# Designing a minibinder against a polyketide cyclase/dehydrase

The target is a polyketide cyclase/dehydrase from Solirubrobacterales, or possibly one domain of it.

Target sequence: MARTTTHVDASPERVFEVLDDARTYEFWVVGSKEIRAVDADWPAVGSSFHHSVGIGPITIKDSTSVLEREPPRRLKLRARARPTGVAHVLFELTPSGNGAACEVAVTEVPVEGPPAWLHNPLQDKLIDARNVETLRRLRWLAERGV

Starting binder, 78 residues: SEEERETELRRYLDSSFSFLEGIMPIFFTGKKGGNKAAIDSAKSKSRTLRKSSDSSLAKNPSEVIKALEAIVDELLSQ

Predicted starting complex, target first:
């Protein structure tokens, strides 16, 4: 599995507002391009948004679903993500700066994708490289709305 | 089978090369914060490795994977 972290100069509540807004995902999640539809009850557990997924010119249509939600600290999603396939994506927010800031961690565990004999550090490094940029964009959006 | 394993490995590596090429301009490019020289070097190394891997993958699969890991490590250290 891969774990990527960043510091955000915004409260956990503010970061979670971005996480709760399905329409923002096309702007901060690397590989999520077009938000086509959002379930009326998003972000309730079991709800989904529907989007185009891919890096570069080739995309597919898929959905991202909420598996677990505990605002403002925790959100777990099921999503299609390159380079692997389907993954569980866990966001964890730890308050800092007396709640004016937070540490955001994303843990990504592939649950469908390449065969087990292909499991190696390269896959985790590629996931980490993508998620470093994803978290940088999340930080930018969250800090701009403070 | 061995043919199936090679097919899966080639697909995995092709996907990995395409992914790495796709994230370089997004992740490491920025007029104010990007390391353009490191990104250009990584692009060149990746393209060279990809071209050479087509003919040598069956002989040196672990070497190709290790070289890719090194490219990613260099980018992540920026």
């Amino acid at each position: 599995m891969a774990r990527t972290t960043t510091h955000v100069d915004a409260s956990p509540e503010r970061v979670f507002e971005v996480l709760d807004d399905a329409r923002t995902y096309e702007f901060w999640v690397v590989g999520s391009k077009e938000i086509r539809a959002v379930d009326a009850d998003w972000p309730a557990v079991g709800s989904s948004f529907h989007h185009s997924v891919g890096i570069g010119p080739i995309t597919i249509k898929d959905s991202t679903s909420v598996l677990e939600r505990e605002p403002p600290r925790r959100l777990k999603l099921r999503a299609r993500a390159r380079p692997t396939g389907v993954a569980h994506v866990l966001f964890e927010l730890t308050p800092s700066g007396n709640g004016a800031a937070c540490e955001v961690a994303v843990t990504e565990v592939p649950v469908e994708g390449p065969p087990a004999w292909l499991h190696n550090p390269l896959q985790d490094k590629l996931i980490d490289a993508r998620n470093v940029e994803t978290l940088r964009r999340l930080r930018w959006l969250a800090e701009r709305g403070v | 089978s061995e043919e199936e394993r090679e097919t899966e490995l080639r697909r995995y590596l092709d996907s990995s090369f395409s992914f790495l090429e796709g994230i370089m301009p997004i992740f490491f490019t920025g007029k104010k914060g990007g390391n353009k020289a490191a990104i250009d070097s990584a692009k060149s190394k990746s393209r060279t490795l990809r071209k050479s891997s087509d003919s040598s993958l069956a002989k040196n699969p672990s070497e190709v994977i290790k070289a890719l890991e090194a490219i990613v490590d260099e980018l992540l250290s920026q």

Nothing here was measured in an experiment: all structures and effects on binding are computational predictions.

1. What happens when the starting binder takes Ser18Ala and Asp73Glu? The design is inferior by the score, so the start remains the running best. Before the swaps, Ser18 on binder helix 1 only grazes target Arg82, while Asp73 on helix 3 forms a salt bridge with target Lys125. Glutamate keeps the charge but reaches farther, which may suit that bridge less well. The new complex cannot be modelled reliably, and either swap could be responsible.

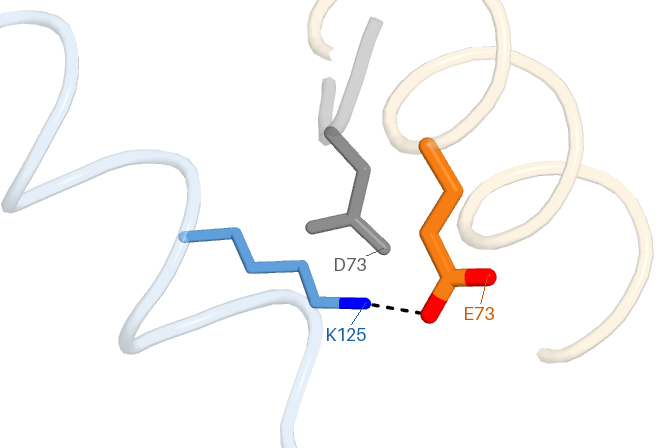
Binder swap Asp73Glu beside target Lys125, with the old side chain in gray, the new one in orange and the target in blue. Throughout, dashed lines are the polar contacts of just the one model drawn; the description keeps to bonds found in a majority of the models.

2. How does the binder fare with Arg5Phe and Ile65Ala? The pair is predicted to impair binding and is dropped. On helix 1, Phe5 rests against target Trp117, as Arg5 does. On helix 3, Ile65 sits against target Leu122, whereas the smaller alanine only brushes that residue and target Leu118. Binder Glu69 also loses its hydrogen bond to the Leu122 backbone, though contacts form elsewhere. Thinner hydrophobic packing at position 65 is a plausible cause, but it is not tested alone.

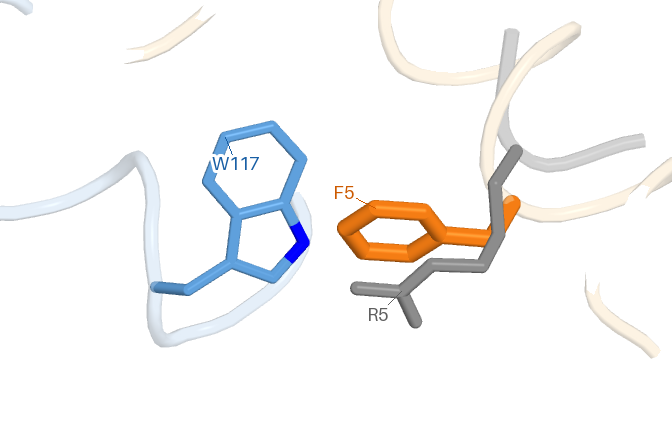
Binder swap Arg5Phe beside target Trp117.

3. What do Tyr12Phe and Leu68Phe do together? They are predicted to destabilize the complex, and the running best stands. Binder Tyr12, on helix 1, lies against target Pro114, Leu118 and Leu122 and hydrogen-bonds to Asn120. Binder Leu68 meets the same Leu122 from helix 3. One swap removes a hydroxyl and the other adds bulk nearby. Either could disturb the fit, but there is no dependable structure to check.

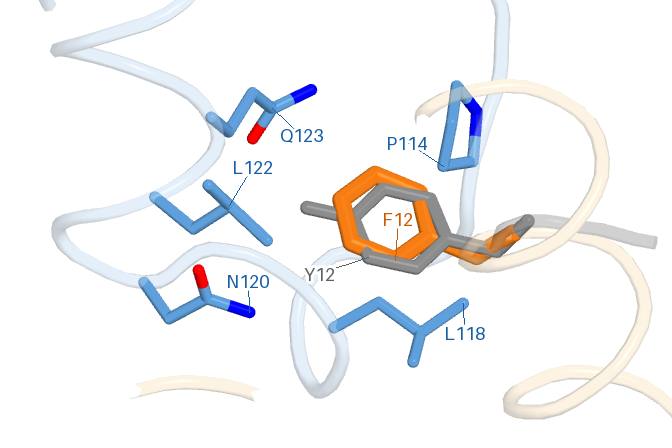
Binder swap Tyr12Phe among target Pro114, Leu118, Asn120, Leu122 and Gln123.

4. Where do Leu9Tyr and Glu69Gln leave the design? It is far inferior by the score, and neither swap is kept. Leu9, on binder helix 1, lightly touches target Trp117 and Leu118. Glu69, on helix 3, hydrogen-bonds to the backbone of target Leu122 and lies along Lys125. Tyrosine may be too large, and glutamine gives up a negative charge beside the lysine. Both ideas are conjecture, since the altered binder's placement is uncertain.

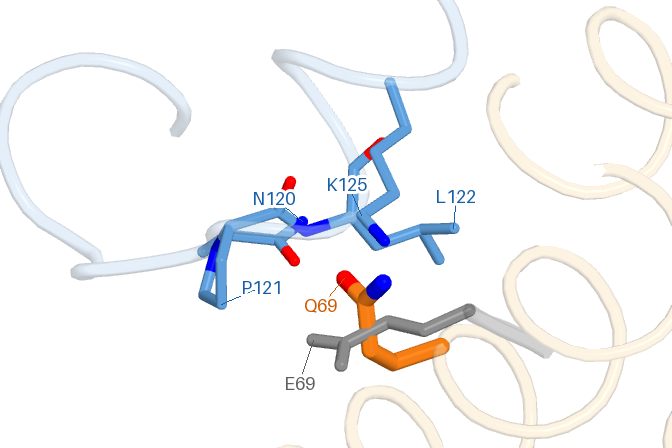
Binder swap Glu69Gln with target Asn120, Pro121, Leu122 and Lys125.

5. What follows from the single swap Ser15Phe? It is predicted to impair binding and is set aside. The small serine on binder helix 1 makes only glancing contact with target Arg82 and Pro83. No trustworthy arrangement emerges for the phenylalanine version, but the result suggests that a lightly contacted position need not have room for a ring.

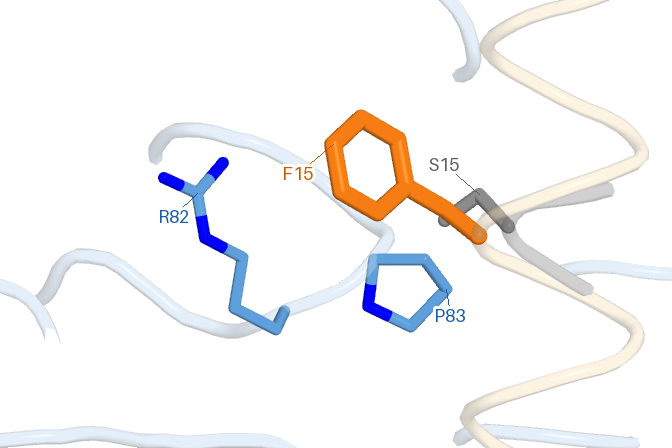
Binder swap Ser15Phe near target Arg82 and Pro83.

6. How does the complex respond to Phe19Leu with Asp73Gln? The swaps are predicted to destabilize it greatly, so both are discarded. Phe19, on binder helix 1, nestles among target Ile55, Arg82, Pro83, Leu126 and Arg130, where a flat ring can cover both aliphatic groups and arginine side chains. Leucine offers less surface, and neutral Gln73 cannot keep the salt bridge to target Lys125. The new contacts are unresolved, as is each swap's share of the loss.

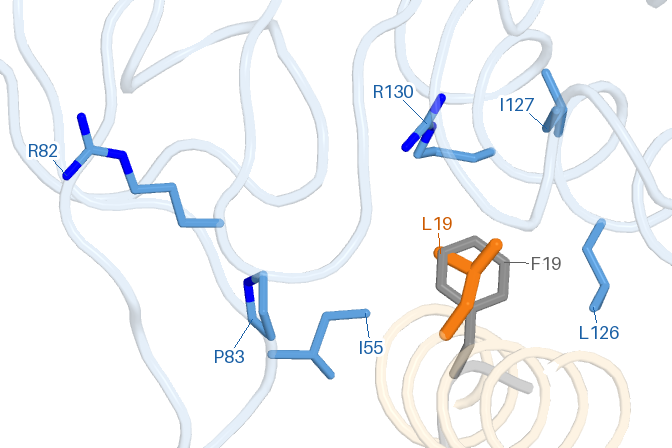
Binder swap Phe19Leu among target Ile55, Arg82, Pro83, Leu126 and Arg130.

7. What comes of Glu8Phe and Ser62Lys? They are predicted to improve binding, and this design becomes the running best. Glu8, on binder helix 1, touches target Pro115 and hydrogen-bonds to Trp117. Phe8 gives up that bond and lies against Pro115, Trp117 and Leu118, a nonpolar patch well suited to an aromatic ring. Binder position 62, on helix 3, has no lasting target contact in either form. Nearby, binder Ile65 gains target Asn120, and binder Glu69 trades its bond to the target's Leu122 backbone for contact with Pro121. Phe8 is the likelier contributor, although the swaps are not separated.

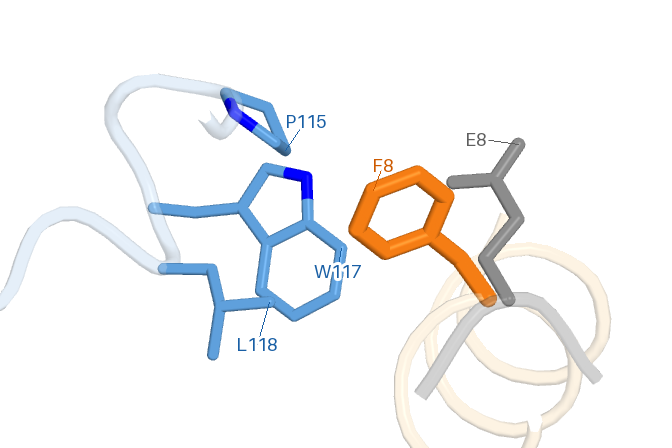
Binder swap Glu8Phe with target Pro115, Trp117 and Leu118.

8. What is the effect of Phe8Glu together with Lys43Leu? By the score, the design is far inferior to the running best, which keeps Phe8 and Lys43. Glutamate removes the ring that covers target Pro115, Trp117 and Leu118, and no clear binding arrangement is found. This fits a preference for phenylalanine. However, Lys43 on binder helix 2, which has no persistent target contact, might matter to the binder's own fold.

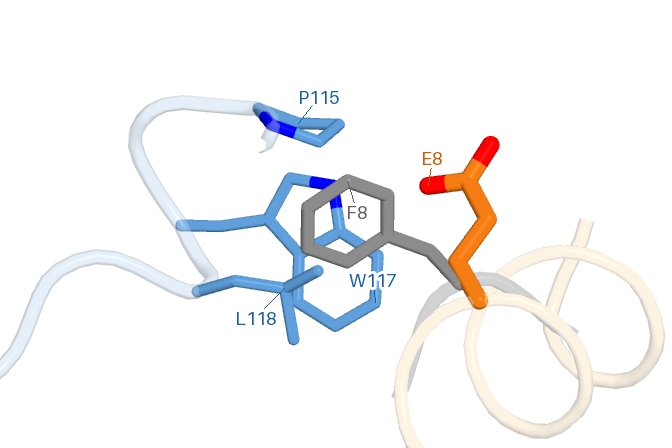
Binder swap Phe8Glu with target Pro115, Trp117 and Leu118.

9. How do Tyr12Phe and Glu69His work out? They are predicted to impair binding severely and are not carried forward. Binder Tyr12 loses the hydroxyl it can offer target Asn120. Binder Glu69, which lies against target Pro121, Leu122 and Lys125, becomes a mostly neutral ring. Lost polar complementarity is a reasonable guess, but the modelled complex is too uncertain to confirm it.

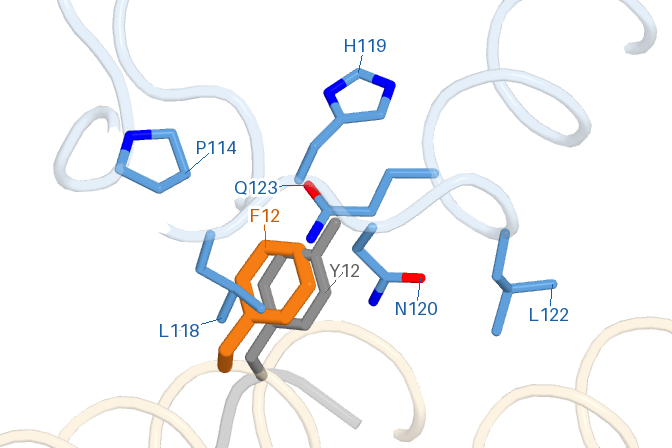
Binder swap Tyr12Phe near target Leu118, His119, Asn120, Leu122 and Gln123.

10. What does Phe19Ile do on its own? It is predicted to destabilize the complex greatly, so Phe19 stays. Isoleucine is also hydrophobic, yet the binder no longer settles into a convincing position. Because this swap stands alone, it suggests that the target site formed by Ile55, Arg82, Pro83, Leu126 and Arg130 needs the reach and flat shape of the ring.

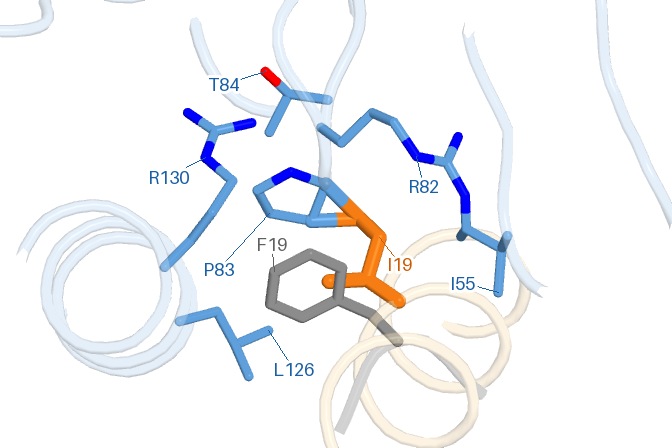
Binder swap Phe19Ile among target Ile55, Arg82, Pro83, Leu126 and Arg130.

11. And what does Ile23Leu do on its own? The design is superior by the score and takes over as the running best. Ile23, on binder helix 1, contacts target Ile55 and Ala129, while Leu23 contacts Ala129 and Arg130. The two side chains are the same size but branch at different points. Moving the branch outward appears to give a better fit against the target helix.

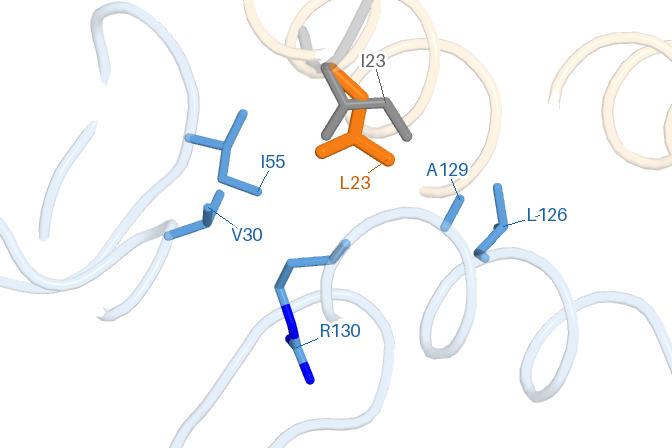
Binder swap Ile23Leu with target Val30, Ile55, Leu126, Ala129 and Arg130.

12. What changes with Phe27Met and Lys31Arg? The pair is predicted to stabilize the complex, and both swaps join the running best. Met27, on binder helix 1, meets target Ala129 just as Phe27 does. Binder position 31 lies in a loop and holds no regular target contact with either side chain. Binder Val72 even loses touch with target Leu126. The contacts do not explain this gain.

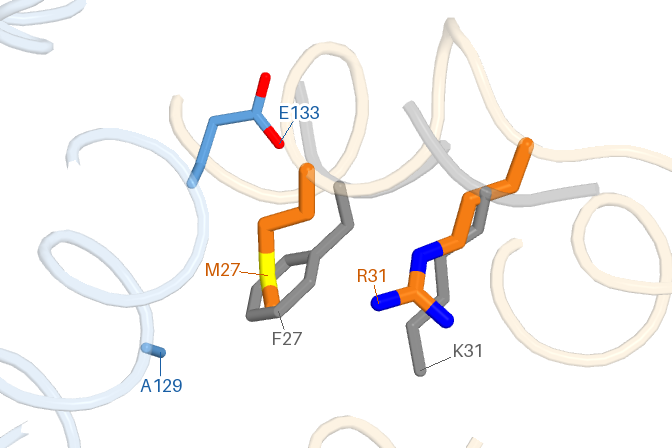
Binder swaps Phe27Met and Lys31Arg, shown with target Ala129 and Glu133.

13. How does a design with Tyr12Phe and Leu76Ile compare? It is far inferior by the score and is dropped. In the running best, binder Tyr12 hydrogen-bonds to target Asn120 and Gln123. Phe12 still touches target Leu118 and Leu122 but makes neither bond. Binder Ser16 also loses its bond to Gln123, and binder Leu9 parts from Leu118. On helix 3, Ile76 keeps leucine's contacts with target Asp128 and Ala129. The missing hydroxyl is the main suspect, in line with designs 3 and 9, although Tyr12Phe has a partner swap each time.

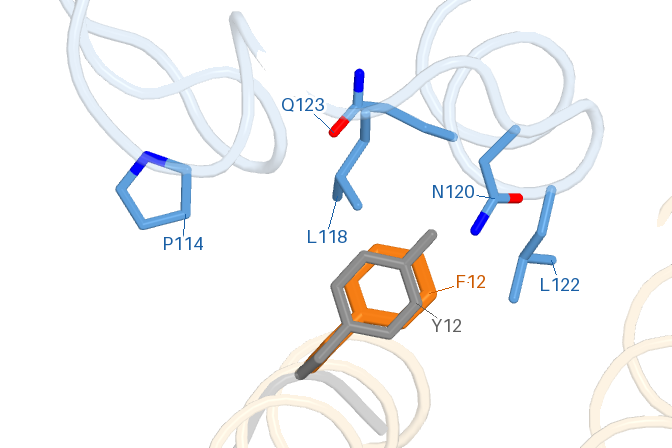
Binder swap Tyr12Phe beside target Pro114, Leu118, Asn120, Leu122 and Gln123.

14. What results from combining Leu9Ile and Ser15Phe? Binding is predicted to be strongly impaired, and the running best is unchanged. Binder residue 9 shifts from target Leu118 to Trp117. Binder Ser15 has a backbone hydrogen bond to target Arg82, whereas Phe15 leans on Pro83 instead. Binder Tyr12 loses its bond to target Gln123. New contacts, from binder Phe8 to target Pro114 and from binder Glu69 to the target's Leu122 backbone, evidently do not compensate.

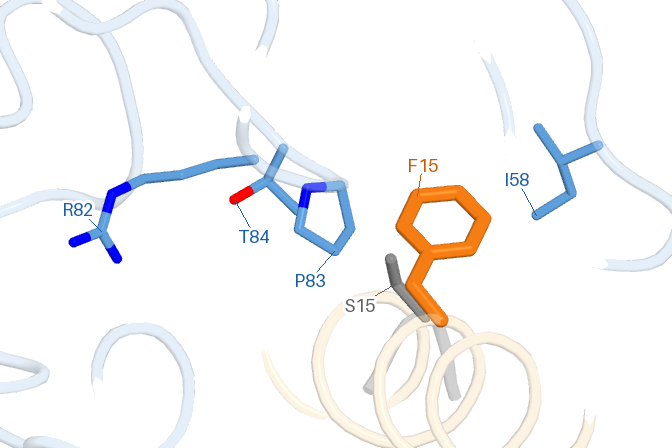
Binder swap Ser15Phe with target Ile58, Arg82, Pro83 and Thr84.

15. How does the running best take Ser15Phe alone? The design is inferior by the score, as in design 5, and serine stays. The backbone bond to target Arg82 disappears, and the new ring only skims Pro83. Binder Phe19 also loses contact with Arg82, although binder Tyr12, Ile26 and Val72 gain contacts elsewhere. A bulky residue one helical turn from Phe19 may disturb the fit against this target loop.

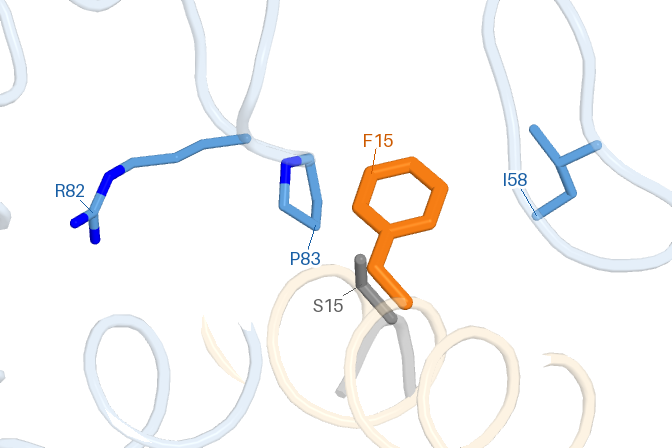
Binder swap Ser15Phe near target Ile58, Arg82 and Pro83.

16. How does it take Leu9Ile alone? This swap is predicted to destabilize the complex greatly and is rejected. As in design 14, binder residue 9 moves from target Leu118 to Trp117, binder Tyr12 loses its bond to target Gln123, and binder Phe8 and Glu69 make the same gains. Leu9Ile is therefore enough to produce those changes. Branching next to the backbone probably alters how helix 1 sits on the target.

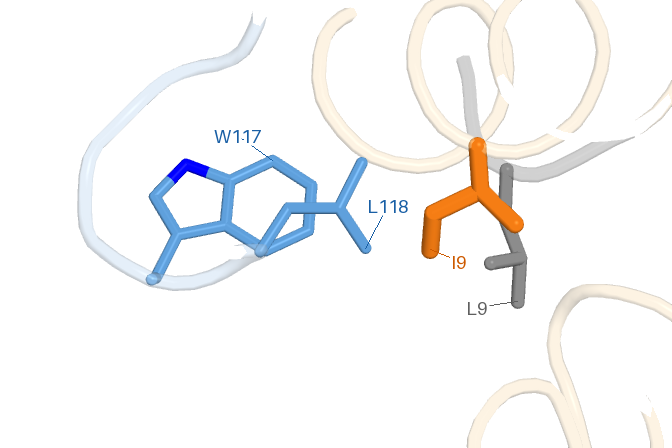
Binder swap Leu9Ile beside target Trp117 and Leu118.

17. What happens with Phe19Arg and Leu23Ile? They are predicted to impair binding sharply, and neither is kept. Binder Arg19 leaves the phenylalanine's site for target Thr84 and Pro115, hydrogen-bonds to Gln123 and brings its positive charge near target Arg130. Binder Ile23 still meets target Ala129 and Arg130. Helix 1 seems to shift, as its Arg5, Phe8 and Leu9 lose target Trp117, Pro115 and Leu118, respectively. Repulsion and the missing ring are likely causes, and undoing design 11 may add to the cost.

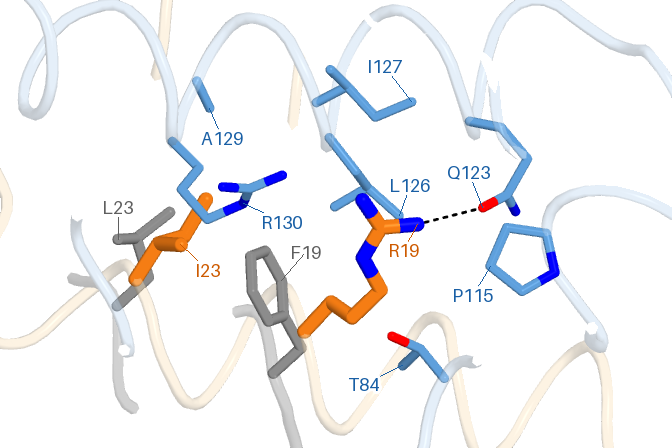
Binder swaps Phe19Arg and Leu23Ile with target Thr84, Pro115, Gln123, Ala129 and Arg130.

18. Where do Arg5Leu and Leu23Glu lead? The design is far inferior by the score, so the running best holds. Before the swaps, binder Arg5 lies against target Trp117, and binder Leu23 against target Ala129 and Arg130. Glutamate could in principle pair with that arginine, but burying a charge beside Ala129 may cost more than it returns. The prediction cannot place this binder with confidence, and Arg5Leu may also contribute.

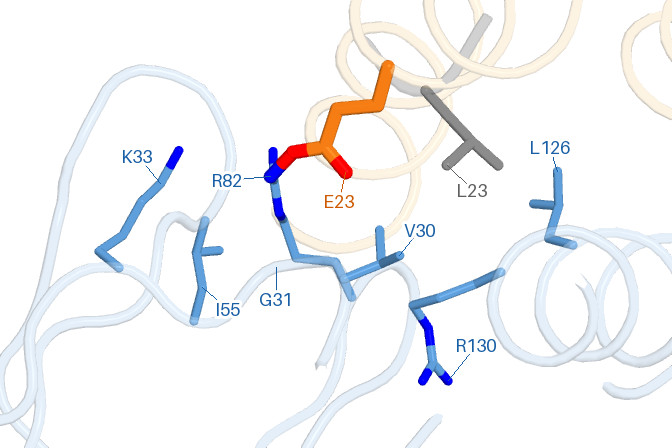
Binder swap Leu23Glu with target Val30, Lys33, Ile55, Arg82, Leu126 and Arg130.

The best design overall is design 12, which carries Glu8Phe, Ile23Leu, Phe27Met, Lys31Arg and Ser62Lys. It is far superior to the start by the score, and its interface is predicted with confidence.

Final binder sequence: SEEERETFLRRYLDSSFSFLEGLMPIMFTGRKGGNKAAIDSAKSKSRTLRKSSDSSLAKNPKEVIKALEAIVDELLSQ

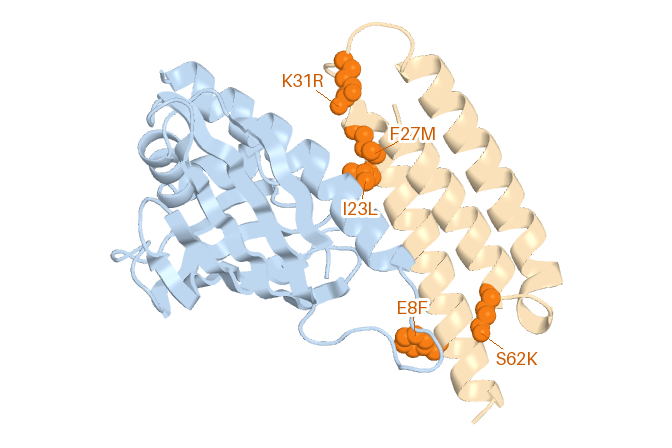
The whole final complex, with the target in pale blue, the binder in pale orange and the side chains that differ from the start as orange spheres.

The predictions favor a binder that meets this target with helices 1 and 3. On helix 1, they favor an aromatic Phe19 among target Ile55, Arg82, Pro83, Leu126 and Arg130. They prefer leucine to isoleucine at binder position 9, against target Leu118, and at position 23, against target Ala129 and Arg130. A small serine suits binder position 15, beside target Arg82. With less certainty, because the evidence comes from paired swaps, they favor binder Phe8 on target Pro115, Trp117 and Leu118, and binder Tyr12 with its hydroxyl available to target Asn120 and Gln123.

On helix 3, the favored design keeps nonpolar Ile65 and Leu68 against target Leu122, Leu76 against target Asp128 and Ala129, and acidic Glu69 and Asp73 around target Lys125. These binder positions are changed only in pairs, so their individual needs remain inferences.

The predictions argue against replacing the ring at binder position 19, putting a bulky ring at 15, or using isoleucine at 9 or 23. More tentatively, they discourage removing the Tyr12 hydroxyl, placing a charge at 8, 19 or 23, or neutralizing the acids that face target Lys125.